The target is a HEPN domain-containing protein from Bacteroidota.

Target sequence: MKTETEIINLSDAKLRVAEFLLQNNFFDDAYYLGGYSFELCLKAKICKTLDIADFFDFDNTKNRRLPASRNKSKDNLYKSFKVHDYEQLLILSGLYTVFSEKISTDLEFEADWSVVSKWDESLRYSKGVNEMDVKSFMQSIKNIITWLKQYL

Starting nanobody, numbered sequentially along the chain: QVQLQESGGGLVQAGGSLRLSCAVSGSISRRATLDWYRQAPGKQRELVASLIVARRTLYADSVKGRFTITRDNAKNTVYLQMNSLKPEDTAVYYCHAYDYRPFSPRDSYDYWGQGTQVTVSS

Every structure and binding outcome here is computed, not measured.

## Positions 50 and 103

We begin with asparagine in place of the binder's Ser50, in CDR2, and valine in place of Phe103, in CDR3. Ser50 only grazes target Met132, while Phe103 nestles among target Glu87, Tyr96, Phe99, Ser100, Ile103 and Trp113.

The modelled interface deteriorates. Asn50 remains peripheral, and Val103 merely brushes target Glu87 and Tyr96. Valine is probably too short for this largely hydrophobic patch.

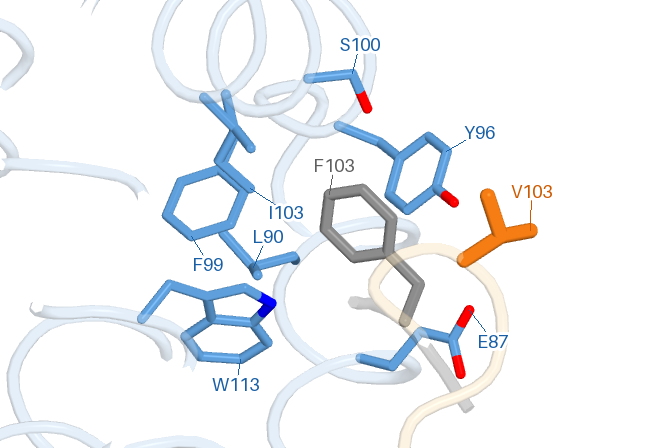
Valine (orange) in place of binder Phe103 (gray), with target residues (blue) including Tyr96, Phe99 and Trp113. In every panel, a dashed line is a polar contact in that particular model; some don't hold up in repeat predictions, and the text doesn't count them.

## Positions 31 and 52

Next comes lysine in place of Arg31, which forms a salt bridge from CDR1 to target Glu110, with methionine in place of Ile52, which rests on target Ala111 and Val115.

Predicted affinity holds steady, so we keep the starting design. Lys31 preserves the charge and the bridge. Met52 only skims target Val115, a loss perhaps offset by binder Ala54 meeting target Leu107.

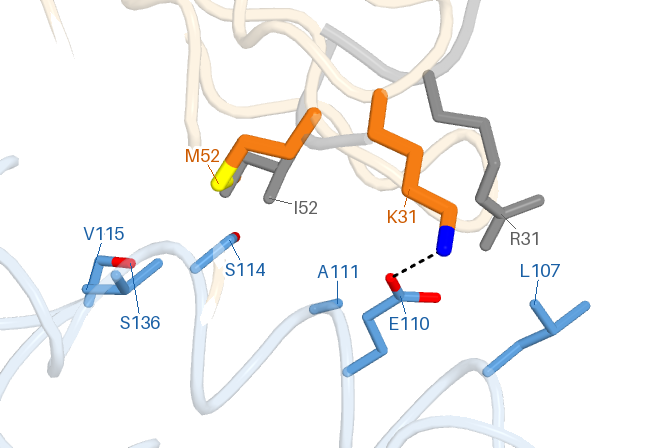
Lysine in place of binder Arg31 and methionine in place of Ile52, with target Glu110, Ala111 and Val115.

## Positions 58 and 102

This mutant has phenylalanine in place of Leu58, which lies against target Met132, and histidine in place of Pro102, whose backbone hydrogen-bonds to target Trp113.

The pair is predicted to impair binding. Phe58 reaches target Met132 and Ser136, but His102 loses the backbone bond, and binder Asp107 approaches the like-charged target Glu87. A rearranged CDR3 may be the cost, despite a new salt bridge from binder Arg106 to target Asp85.

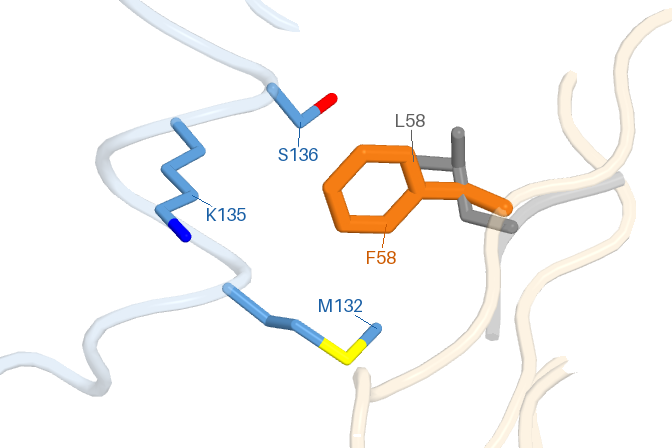
Phenylalanine in place of binder Leu58, with target Met132, Lys135 and Ser136.

## Positions 56 and 104

Now we try asparagine in place of Arg56 and histidine in place of Ser104, which hardly meets target Glu87. Arg56 forms salt bridges with target Glu108 and Asp112, hydrogen-bonds to Ser140 and the Glu108 backbone, and leans on Ala111.

Predicted affinity falls sharply. No reliable pose emerges, so we cannot read new contacts, but a short, neutral asparagine seems a poor partner for that acidic patch.

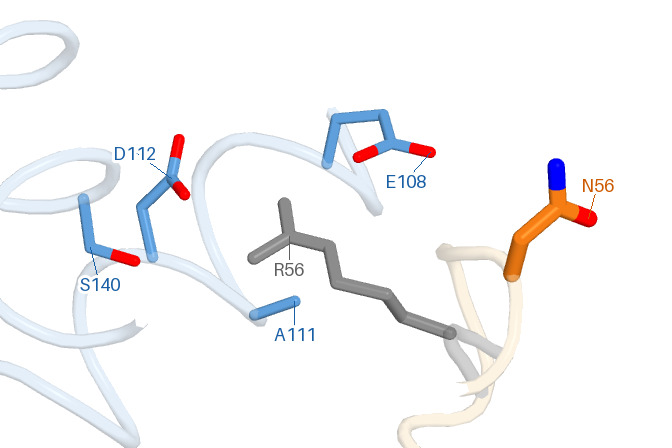
Asparagine in place of binder Arg56, with target Glu108, Ala111, Asp112 and Ser140.

## Positions 58 and 110

Here we have glutamate in place of Leu58, the neighbour of target Met132, and histidine in place of Asp110, a CDR3 residue with no stable target contact.

The modelled interface improves, making this the best design so far. Glu58 hydrogen-bonds to target Ser136, His110 lies against target Lys118, and binder Asp35 gains a salt bridge to that lysine. These additions apparently outweigh some lost packing by binder Phe103, though either substitution could be responsible.

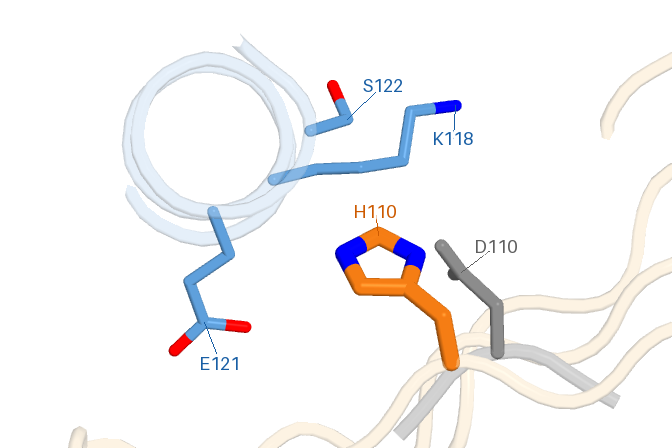
Histidine in place of binder Asp110, with target Lys118, Glu121 and Ser122.

## Positions 56 and 102

On that new background comes serine in place of Arg56, the partner of target Glu108 and Asp112, with tyrosine in place of Pro102, now only lightly touching target Ile103 and Trp113.

Together they are predicted to be harmful. Neither newcomer holds a steady contact, and binder Ile52 and Val53 lose packing. Binder Arg55 picks up target Asp112, but seemingly cannot make up for the missing arginine.

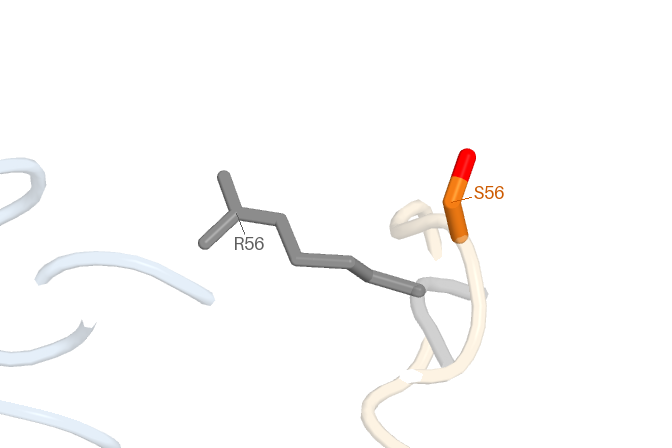
Serine in place of binder Arg56, with the old binder laid onto the new pose and no target residue near enough to draw.

## Positions 52 and 59

Consider glycine in place of Ile52, which covers target Ala111 and Val115, and valine in place of Tyr59, which grazes target Met132.

Predicted affinity falls steeply. Val59 stays marginal, Gly52 makes no lasting contact, and binder Asp61 loses its salt bridge to target Lys135. Without a side chain, glycine probably leaves the small hydrophobic patch uncovered.

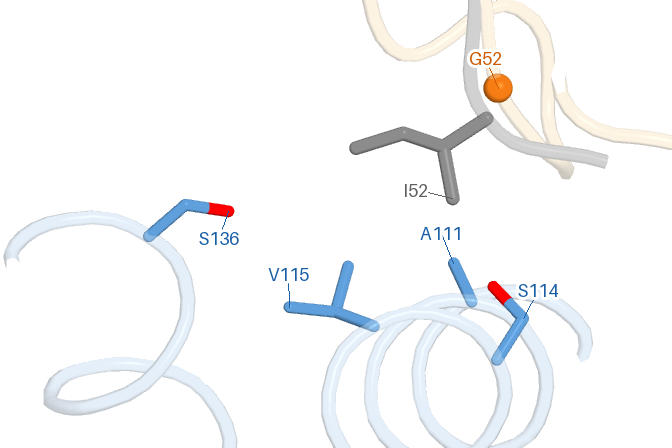
Glycine in place of binder Ile52, with target Ala111, Ser114 and Val115.

## Positions 53 and 103

This mutant carries leucine in place of Val53, which sits on target Ala111, and leucine in place of Phe103, now resting on target Ser100 and Ile103.

Predicted affinity rises, and the mutant becomes the best design so far. Leu53 extends to target Glu110 and Ser114, while Leu103 adds target Tyr96, Phe99 and Trp113 to its neighbours. Leucine may offer more reach than valine and an easier fit than a rigid ring.

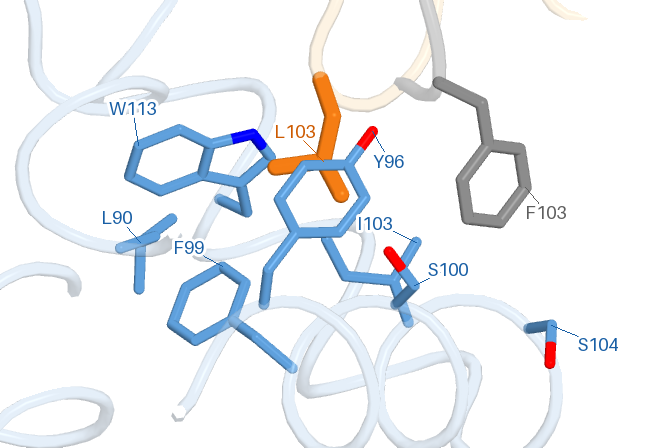
Leucine in place of binder Phe103, with target Tyr96, Phe99, Ser100, Ile103 and Trp113.

## Positions 52 and 103

Next is proline in place of Ile52, over target Ala111 and Val115, with phenylalanine in place of Leu103, in the patch around target Tyr96 and Trp113.

The modelled interface deteriorates badly, leaving no trustworthy pose. Earlier designs accommodate Phe103, so suspicion falls on proline, whose constrained backbone could distort CDR2.

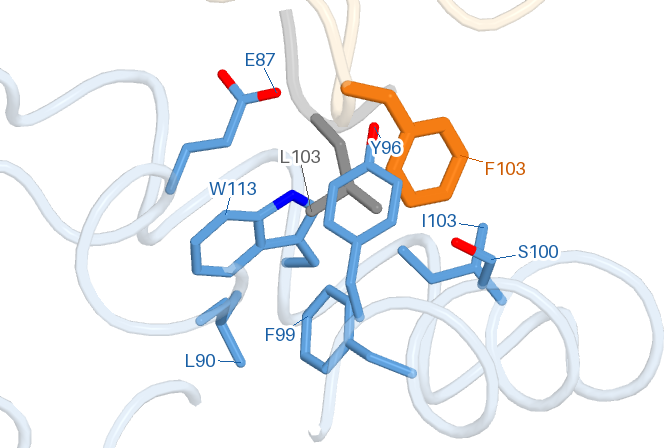
Phenylalanine in place of binder Leu103, with target Tyr96, Phe99, Ile103 and Trp113.

## Positions 55 and 100

We turn to isoleucine in place of Arg55 and phenylalanine in place of Tyr100. Arg55 lies along target Leu107, hydrogen-bonds to its backbone and forms a salt bridge with Glu108. Tyr100 contacts target Glu110, Trp113 and Ser114.

These substitutions are predicted to improve binding, and both enter the best design so far. Ile55 covers target Leu107, Glu108 and Ala111, and Phe100 settles on target Trp113, Ser114 and Ser117. Binder His96 also meets target Trp119, and Pro102 regains its backbone bond to target Trp113. Nonpolar packing seems worth more here than an exposed salt bridge.

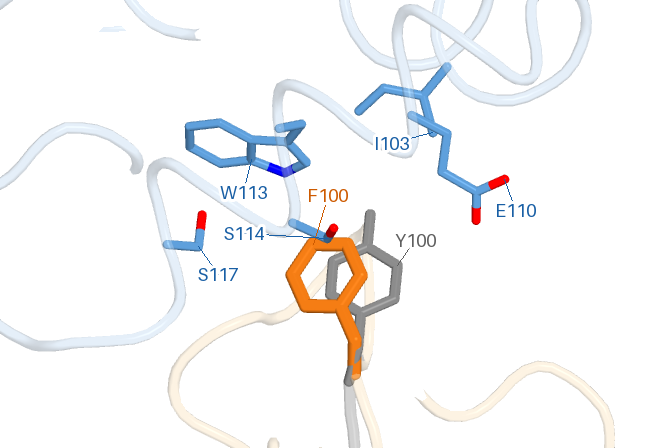
Phenylalanine in place of binder Tyr100, with target Glu110, Trp113, Ser114 and Ser117.

## Positions 53 and 100

Now take glycine in place of Leu53, which spans target Glu110, Ala111 and Ser114, and tyrosine in place of Phe100, which rests on target Trp113, Ser114 and Ser117.

Predicted affinity falls a long way. Gly53 loses hold of the target, while Tyr100 trades the Trp113 contact for a hydrogen bond to target Glu110. Since earlier designs tolerate this tyrosine, the missing leucine is the likelier cause.

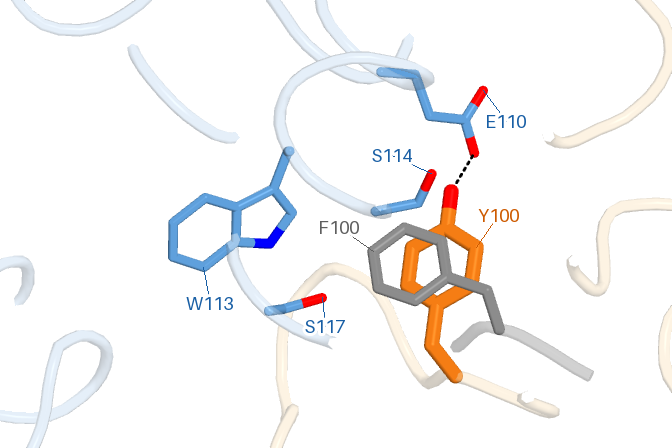
Tyrosine in place of binder Phe100, with target Glu110, Trp113, Ser114 and Ser117.

## Positions 35 and 98

This mutant has asparagine in place of Asp35, the salt-bridge partner of target Lys118, and phenylalanine in place of Tyr98. That tyrosine lies against target Ser114 and Lys118 and hydrogen-bonds to the backbone of Ser117 and Lys118.

The modelled interface deteriorates. Asn35 scarcely reaches the lysine, and Phe98 still packs but forms no hydrogen bonds. The charge, the hydroxyl or both probably help secure this region.

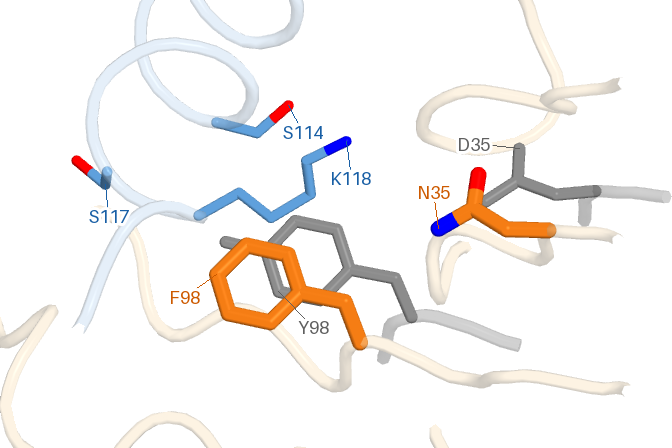
Asparagine in place of binder Asp35 and phenylalanine in place of Tyr98, with target Ser114, Ser117 and Lys118.

## Positions 31 and 102

Here is serine in place of Arg31, which pairs with target Glu110, and glutamate in place of Pro102, whose backbone bonds to target Trp113.

The combination is predicted to be very harmful. Ser31 makes no stable contact, and Glu102 keeps the backbone bond but sits near target Glu110. That acid thus loses a positive partner and gains a negative neighbour, a plausible source of repulsion.

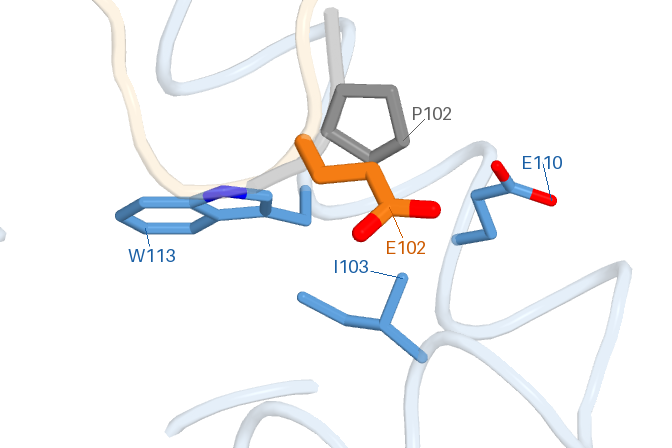
Glutamate in place of binder Pro102, with target Ile103, Glu110 and Trp113.

## Positions 102 and 103

Then comes alanine in place of Pro102, backbone-bonded to target Trp113, with asparagine in place of Leu103. In the best design so far, that leucine touches target Ser100 and bonds through its backbone to target Tyr96.

The substitutions are predicted to be harmless, but bring no gain and are not kept. Both backbone bonds survive, while the Ser100 packing goes. In this pose, the loop tip seems to rely mostly on its main chain.

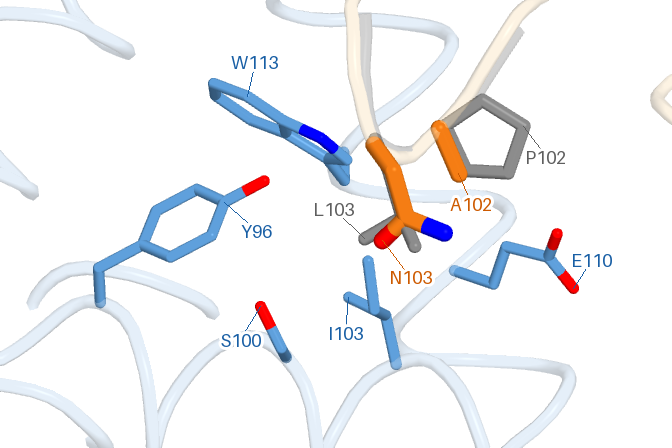
Alanine in place of binder Pro102 and asparagine in place of Leu103, with target Tyr96, Ser100 and Trp113.

## Positions 50 and 56

This mutant puts arginine in place of Ser50, which brushes target Lys118 and Met132, and glutamate in place of Arg56, the partner of target Glu108 and Asp112.

Predicted affinity falls drastically, and no dependable pose is found. Glu56 would presumably repel the acidic patch, and a bulky Arg50 might crowd target Lys118.

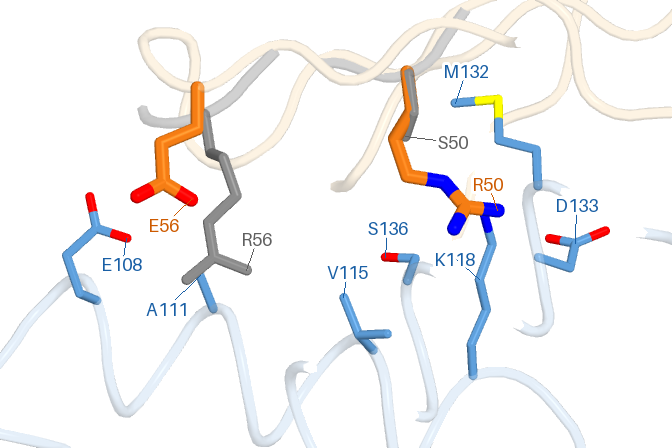
Glutamate in place of binder Arg56 and arginine in place of Ser50, laid onto the earlier design's pose, with target Glu108, Lys118 and Met132.

## What the predictions favor

The best design overall carries Leu53, Ile55, Glu58, Phe100, Leu103 and His110. Its modelled interface is confident, and it is predicted to bind far better than the start.

Final sequence: QVQLQESGGGLVQAGGSLRLSCAVSGSISRRATLDWYRQAPGKQRELVASLILAIRTEYADSVKGRFTITRDNAKNTVYLQMNSLKPEDTAVYYCHAYDFRPLSPRDSYHYWGQGTQVTVSS

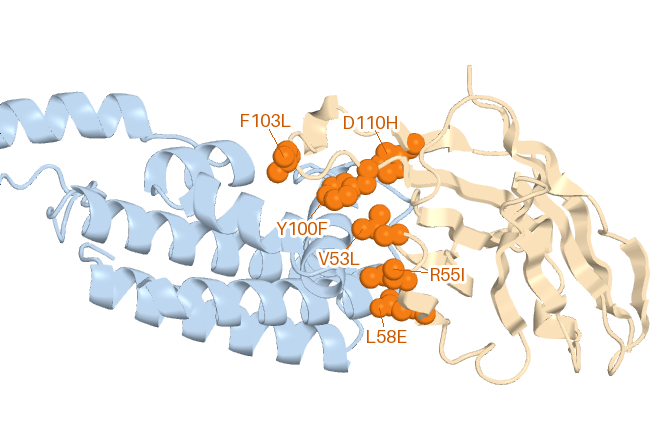
The final complex, with the target pale blue, the binder pale orange and side chains that differ from the start as orange spheres.

Because substitutions come in pairs, individual preferences remain inferences. The predictions favor nonpolar side chains at binder positions 52, 53, 55 and 100, covering the target helix from Leu107 to Ser117. They also favor matching charges: arginine at 56 for target Glu108 and Asp112, arginine or lysine at 31 for target Glu110, and aspartate at 35 for target Lys118.

Binder Tyr98 and His110 suit the backbone around that lysine, and Glu58 offers a hydrogen bond to target Ser136. At the CDR3 tip, proline or alanine fits position 102, and leucine or asparagine fits 103, keeping backbone bonds to target Trp113 and Tyr96.

The predictions argue against glycine at binder positions 52 or 53, proline at 52, a bulky or acidic residue at 102, and giving up Arg56 or the positive charge at 31.